# Mutating a minibinder against the bacterial UPF0250 protein BJN45_02125

Target sequence: MASYKDTLLEFPCDFPLKIMGKAHDELAQVVLTIVTRHAPDFDGASMEMRASSGGNYLSLTCTVVATSKPQLDALYTDLTAHPLVKVVL

Starting binder sequence: NLEEERRIVEEELEFRAPEDSEDYLEFLIETLRDIEKRLERVLRKRALPGVPVSVVMEVNGRDVRLIAKANKKAIEVVRKIIDLLLGR

Predicted structure:
């Protein structure tokens, strides 16, 4: 099964969301809450986290099972609307 | 015709690191390298045989650009991915 980013619009697929945000104690929980709302089967323990060299930013990777384009659009909309989130890729 | 279908077209994605330090810019570049690899993989799967494919990252001050080149139909697939990434 090819991901949306690789082959476009073949659902369901594993979709690696990359979220770059301000380093903040709540960032991971905020992202997890949003992702789980739209992808309730997402395993939060699988979320990968990496800090910038200066420690001011975090990158979170959430590989979700994407089931539709409207689902992905909603994920991007909700994630990008949060003040701590800077880029969703 | 076949010659038009093989013509190289360019599409780009641009991000700007705001007022922040090298910490933001460096981290943005690192994050975008994964995207660069994925876009290239998509283009190589979709490009017509013999058409050159490239995805290049250009950094100019605080602006980071990913520039994709391939035949038009392959670029149209990448544009849909870019539109998703930009919330379009």
């Amino acid at each position: 099964m090819a991901s949306y980013k690789d082959t476009l619009l073949e659902f369901p697929c594993d979709f690696p969301l990359k979220i770059m945000g301000k380093a903040h104690d709540e960032l991971a929980q905020v992202v997890l809450t949003i992702v789980t709302r739209h992808a309730p089967d997402f395993d939060g323990a699988s979320m990968e986290m990496r800090a910038s060299s200066g420690g001011n930013y975090l990158s979170l990777t959430c590989t979700v099972v994407a089931t539709s384009k409207p689902q992905l659009d909603a994920l991007y909309t909700d994630l990008t609307a949060h003040p701590l989130v800077k880029v969703v890729l | 015709n076949l010659e038009e279908e093989r013509r190289i077209v360019e599409e780009e994605l641009e991000f700007r690191a705001p007022e922040d330090s090298e910490d933001y810019l460096e981290f943005l570049i690192e994050t975008l390298r994964d995207i660069e690899k994925r876009l290239e993989r998509v283009l190589r799967k979709r490009a017509l045989p013999g058409v050159p494919v490239s995805v290049v990252m250009e950094v100019n001050g605080r602006d980071v650009r990913l520039i994709a080149k391939a035949n038009k139909k392959a670029i149209e697939v990448v544009r849909k991915i870019i539109d998703l990434l930009l919330g379009r």

Every structure and binding effect described here is predicted by computation rather than measured.

## Mutant 1

Q: Does the binder's I81Q/L84F mutant retain less predicted affinity than the parent sequence?

A: No, it retains about the same, so the parent sequence stays. In binder helix 3, I81 rests against target L8, whereas Q81 only grazes target L8 and L9. Binder F84 keeps leucine's contacts with target F15 and L72 and exchanges target Y76 for L9 and K69. The mutations may offset each other, or both may matter little.

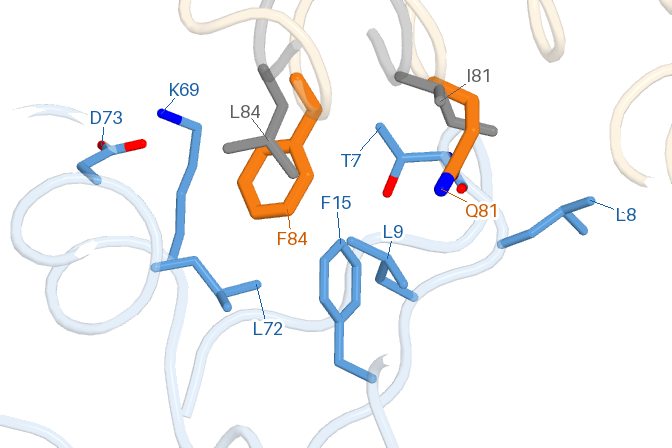
Binder L84F and I81Q beside target L8, L9, F15, K69 and L72, with old side chains gray, new ones orange and target residues blue. Only one of the repeated predictions is pictured each time, with dashes for its possible hydrogen bonds; the text counts only contacts that most of the models share.

## Mutant 2

Q: Is F15I/D23Y a predicted upgrade?

A: No, a downgrade, and it is dropped. In the parent sequence, F15 in binder strand 1 touches target V87 and L89, while D23 in binder helix 2 hydrogen-bonds to the target loop at S52, G54 and N56. The mutant cannot be placed reliably on the target, so its contacts are unknown.

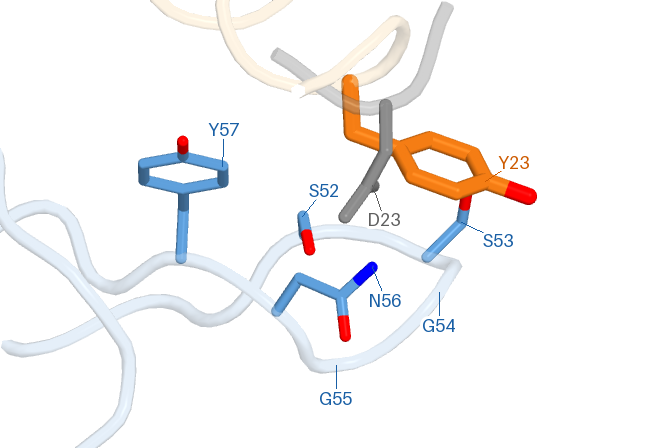
Binder D23Y beside target S52 through Y57.

## Mutant 3

Q: Is the D20V/L32V mutant predicted to bind more tightly than the parent sequence?

A: No; predicted binding is far weaker, and neither mutation is kept. Binder D20 lies in a loop with no lasting target contact, and L32 in binder helix 2 meets target L89. No dependable complex emerges. Branched valine might disturb the loop or the helix, but the contacts do not explain so large a loss.

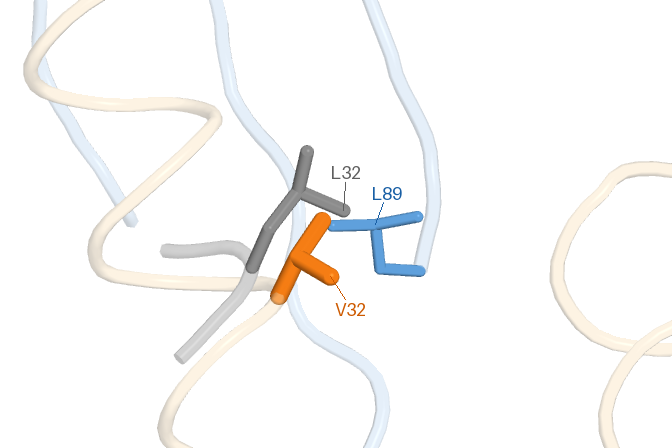
Binder L32V beside target L89.

## Mutant 4

Q: What is the expected affinity change for Y24F?

A: A large increase, and this mutant becomes the parent sequence. In binder helix 2, F24 keeps tyrosine's contacts with target M20, Y57 and K86 and adds V87. Removing the hydroxyl probably suits this largely nonpolar patch. Nearby, binder P18 settles against target K86 and V87, and binder E19 hydrogen-bonds to target Y57, although some contacts elsewhere lapse.

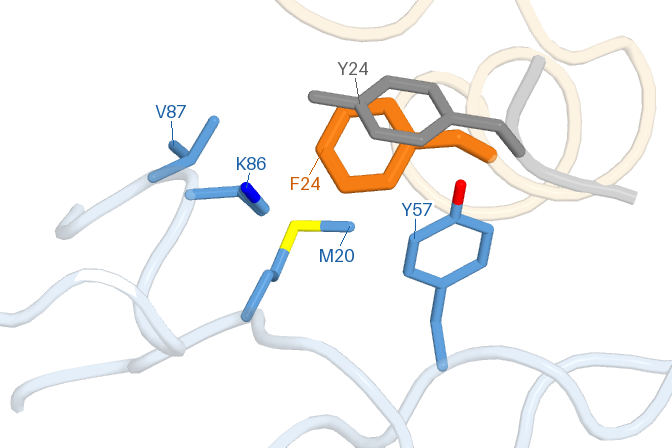
Binder Y24F among target M20, Y57, K86 and V87.

## Mutant 5

Q: Does a mutant with D23Y alone retain less predicted affinity than the parent sequence?

A: Yes, far less, so D23 stays. This binder aspartate hydrogen-bonds to target S52 and N56 and to the backbone of G54 and N56. With tyrosine, no reliable bound arrangement is found. The short carboxylate likely anchors the target loop in a way a bulky ring cannot.

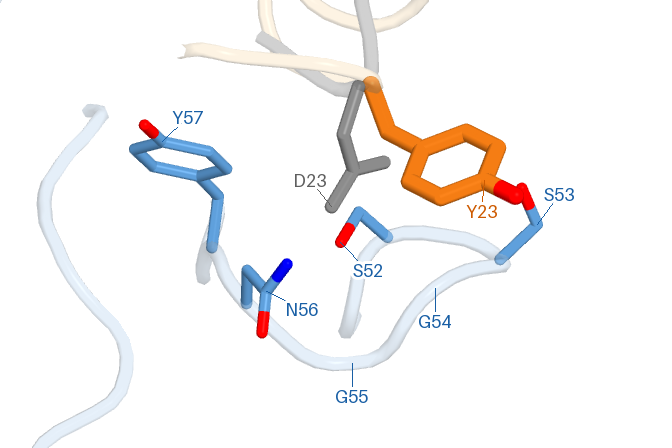
Binder D23Y near target S52, G54, N56 and Y57.

## Mutant 6

Q: Is F24W a predicted upgrade?

A: No, a downgrade, so F24 remains. Binder W24 still touches target Y57 and V87 but loses M20 and K86. Binder S21 gains a hydrogen bond to target Y57, while binder P18 and E19 lose packing. The larger ring seems to fit this patch less well than phenylalanine.

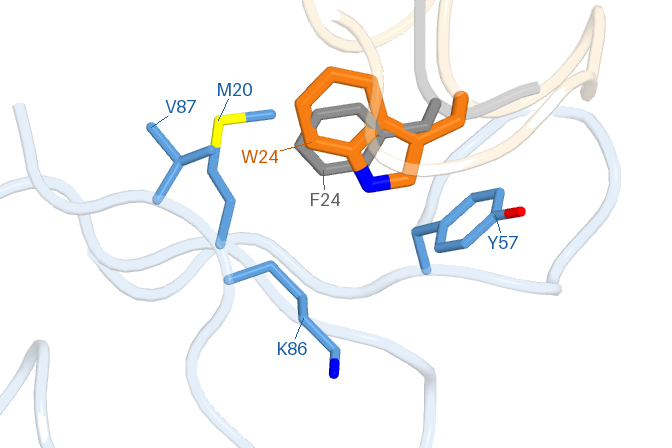
Binder F24W among target M20, Y57, K86 and V87.

## Mutant 7

Q: Is the R38F/K80E mutant predicted to bind more tightly than the parent sequence?

A: Yes, modelled binding is tighter, and both mutations carry forward. In binder helix 2, R38 touches target K5, whereas F38 lies against the nonpolar target F15 and P16. In binder helix 3, K80 touches target L9, whereas E80 hydrogen-bonds to target T7 and the L8 backbone. Binder D34 also gains a salt bridge to target R50. Either mutation, or both, could supply the benefit.

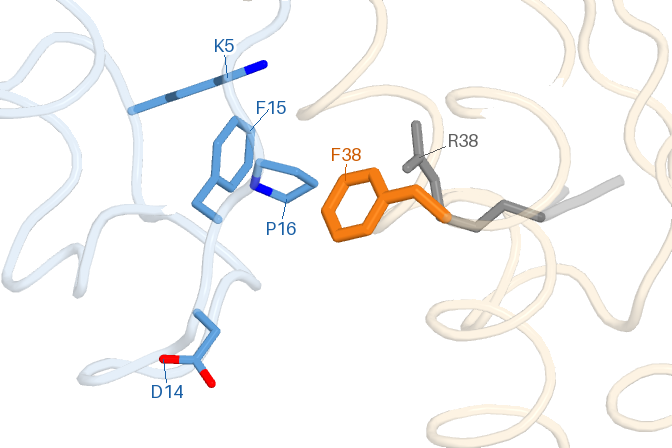
Binder R38F beside target K5, D14, F15 and P16.

## Mutant 8

Q: What is the expected affinity change for L84E?

A: A decrease, so the parent sequence stands. Binder L84 nestles among target F15, K69, L72 and D73. Glutamate forms a salt bridge to target K69 and a hydrogen bond to the D73 backbone, but loses target F15 and approaches D73's negative charge. Repulsion and lost nonpolar contact probably outweigh the new bonds.

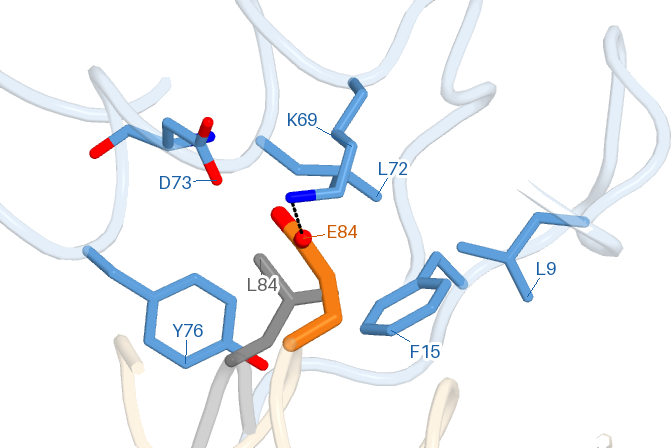
Binder L84E among target F15, K69, L72 and D73.

## Mutant 9

Q: Does the F38N/R46E/E80L mutant retain less predicted affinity than the parent sequence?

A: Yes, it retains less and is set aside. Binder F38 gives up target F15 and P16, and binder E80 gives up target T7 and L8. R46, in binder helix 2, loses its hydrogen bond to the target L8 backbone and its contact with target E10. None of the replacements engages the target steadily, so each may share the blame.

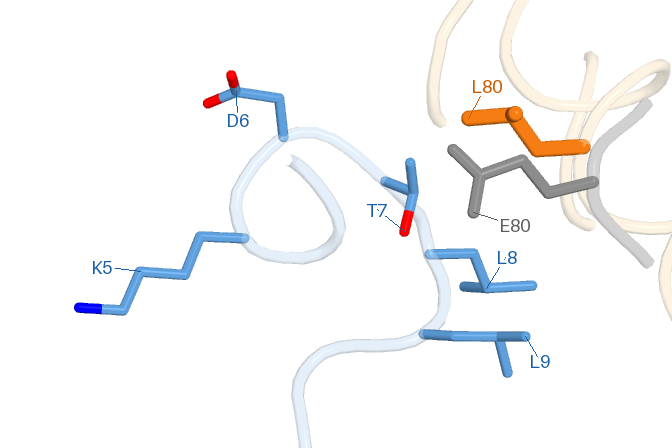
Binder E80L beside target K5 through L9.

## Mutant 10

Q: Is D23H/F24V/L84V a predicted upgrade?

A: No, a large downgrade, and it is discarded. The binder loses the carboxylate that holds the target loop around N56, the ring against target M20 and Y57, and the leucine against target F15 and L72. Its position on the target becomes uncertain, and the separate costs cannot be assigned.

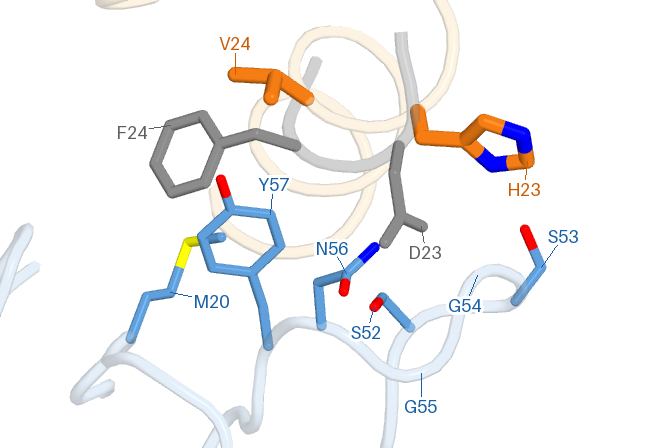
Binder D23H and F24V, laid onto the parent sequence's pose, beside target M20 and S52 through Y57.

## Mutant 11

Q: Is the F27H mutant predicted to bind more tightly than the parent sequence?

A: Yes, computed binding is tighter, and H27 joins the parent sequence. In binder helix 2, F27 covers target M20, R50 to S52 and Y57 to S59. Histidine touches less, keeping target M20, R50, S52 and S59, but hydrogen-bonds to the S59 side chain and the R50 and S59 backbones. Its ring nitrogens apparently satisfy polar groups that phenylalanine can only cover.

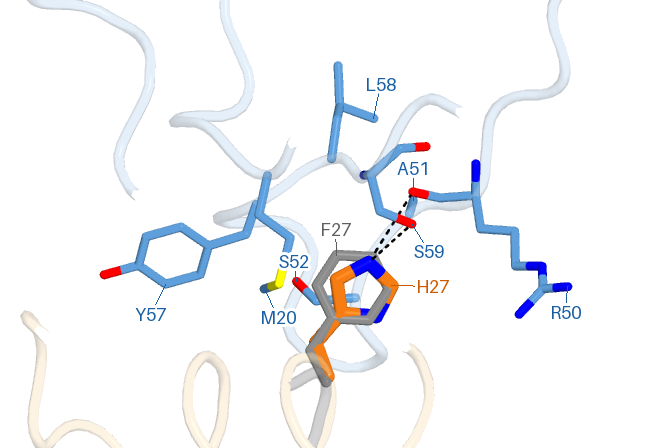
Binder F27H among target M20, R50, S52 and S59.

## Mutant 12

Q: What is the expected affinity change for L28F?

A: None to speak of, so the parent sequence is unchanged. In binder helix 2, L28 touches target M20, and F28 also reaches target V87 and L89. Binder T31 picks up target L89 too. Extra contacts do not guarantee better predicted binding.

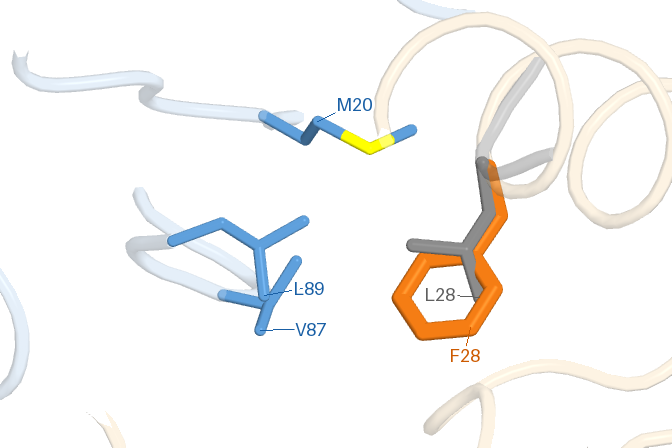
Binder L28F beside target M20, V87 and L89.

## Mutant 13

Q: Does the R46I mutant retain less predicted affinity than the parent sequence?

A: Yes, far less, and it is dropped. Binder R46 hydrogen-bonds to the target L8 backbone and lies along target E10, whereas isoleucine merely brushes L8. Binder E80 also loses target T7, and binder F38 loses target F15, despite some new packing elsewhere. A short nonpolar side chain probably cannot secure this target loop.

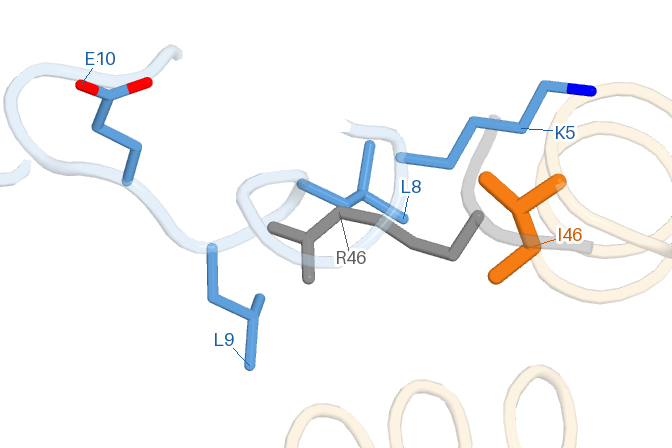
Binder R46I beside target K5, L8, L9 and E10.

## Mutant 14

Q: Is F38D a predicted upgrade?

A: No, a downgrade, so binder F38 stays. Its ring covers target F15 and P16, while aspartate scarcely reaches P16. Binder R46 also lets go of target L8 and E10, and binder I81 of target F15. A small charged group seems poorly suited to this nonpolar surface and may leave neighboring contacts unsupported.

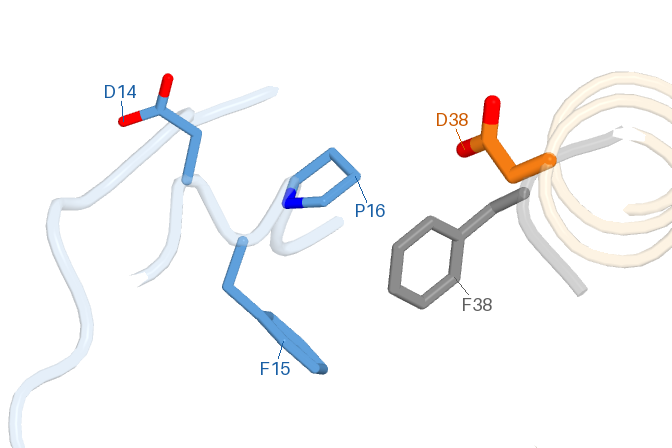
Binder F38D beside target D14, F15 and P16.

## Mutant 15

Q: Is the E26Y/I35M/L85M mutant predicted to bind more tightly than the parent sequence?

A: No, predicted binding is essentially unchanged, and nothing carries forward. In binder helix 2, Y26 loses glutamate's hydrogen bond to target S53, while M35 keeps the contact with target L89. In binder helix 3, M85 meets target Y76 and L89 as leucine does. The methionines appear to be adequate substitutes and the hydrogen bond dispensable, though opposing effects could cancel.

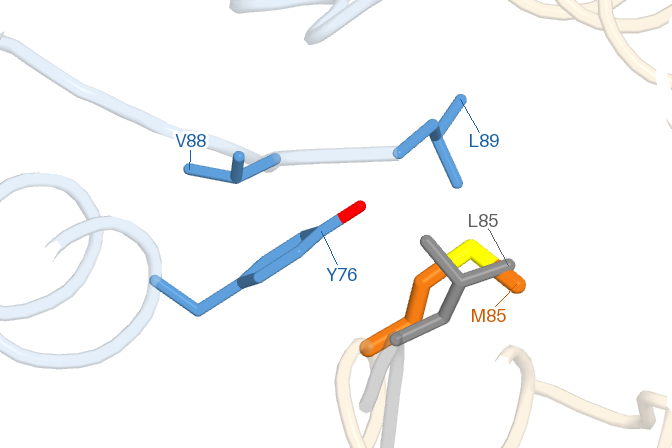
Binder L85M beside target Y76, V88 and L89.

## Mutant 16

Q: What is the expected affinity change for F24E/L28M?

A: A large decrease, so the parent sequence stands. Binder E24 keeps target Y57 and forms a salt bridge to target K86, but loses target M20, and binder E19 loses its own bridge to K86. Binder M28 only skims target M20 and V87, where leucine rests on M20. Poorer coverage of that methionine is a plausible cause, and both mutations may contribute.

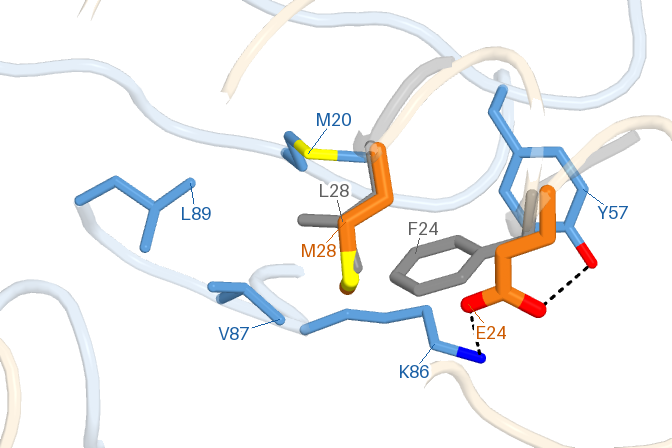
Binder F24E and L28M among target M20, Y57, K86 and V87.

## Mutant 17

Q: Does the E19A/F38W/I81V mutant retain less predicted affinity than the parent sequence?

A: Yes, far less, and it is not kept. In a binder loop, E19A removes a hydrogen bond to target Y57 and a salt bridge to target K86. Binder I81V removes packing against target L9 and F15. Binder W38 keeps target F15 and P16 and adds L9. The shortened side chains are the likelier culprits, but tryptophan is not tested alone.

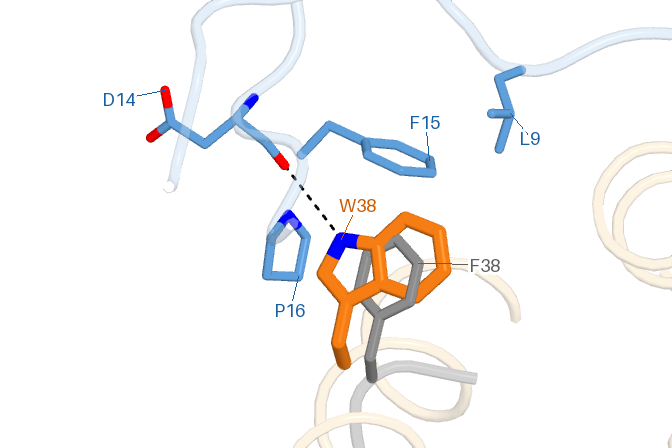
Binder F38W beside target L9, D14, F15 and P16.

## Mutant 18

Q: Is L28F/I35F/R46Y a predicted upgrade?

A: Yes, an upgrade, and all three mutations are kept. Binder F28 adds target V87 to its M20 contact, and binder F35 touches target L89 as isoleucine does. Binder Y46 still lies along target E10 and hydrogen-bonds to the backbone of E10 instead of L8. Binder V77 gains target L9. Since L28F alone changes little, the gain probably involves I35F, R46Y or the combination.

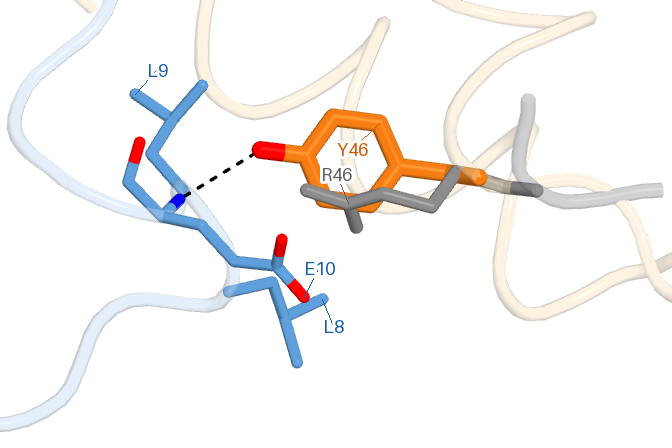
Binder R46Y beside target L8, L9 and E10.

## What the target wants from a binder

Mutant 18 is the best design overall, with predicted binding far stronger than the starting binder's. It carries Y24F, F27H, L28F, I35F, R38F, R46Y and K80E.

Final binder sequence: NLEEERRIVEEELEFRAPEDSEDFLEHFIETLRDFEKFLERVLRKYALPGVPVSVVMEVNGRDVRLIAKANKKAIEVVREIIDLLLGR

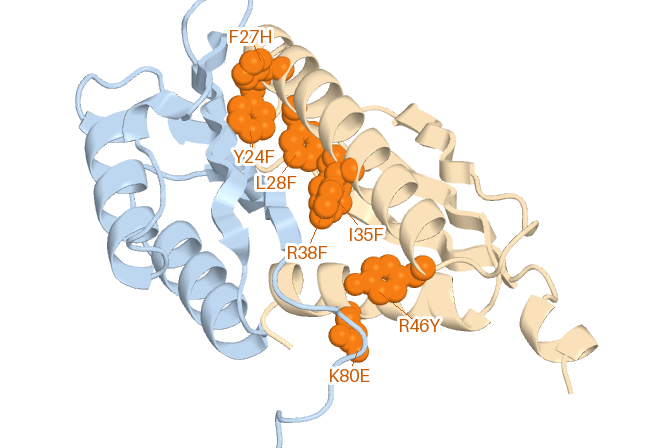
The whole final complex, with the target pale blue, the binder pale orange and side chains that differ from the start as orange spheres.

Along binder helix 2, the predictions favor closely matched polar and nonpolar side chains. Binder position 23 suits aspartate, which bonds to the target loop from S52 to N56, and position 27 suits histidine, which bonds to target R50 and S59. Phenylalanine is preferred at binder position 24, against target M20 and Y57, and at position 38, against target F15 and P16.

At the target loop from T7 to E10, the predictions favor a long side chain at binder position 46 that can hydrogen-bond to the backbone, such as arginine or tyrosine. They also favor a sizable nonpolar residue at binder position 84, near target L72. With less certainty, because the evidence comes from combined mutations, they support binder E19, L32, E80 and I81, and nonpolar residues at binder positions 35 and 85 around target L89.

On the binder, the predictions argue against tyrosine at 23, tyrosine or tryptophan at 24, aspartate at 38, isoleucine at 46 and glutamate at 84. Both mutants that trade nonpolar packing for a salt bridge, at binder positions 24 and 84, lose predicted affinity, so the predictions favor keeping the target's nonpolar patches covered.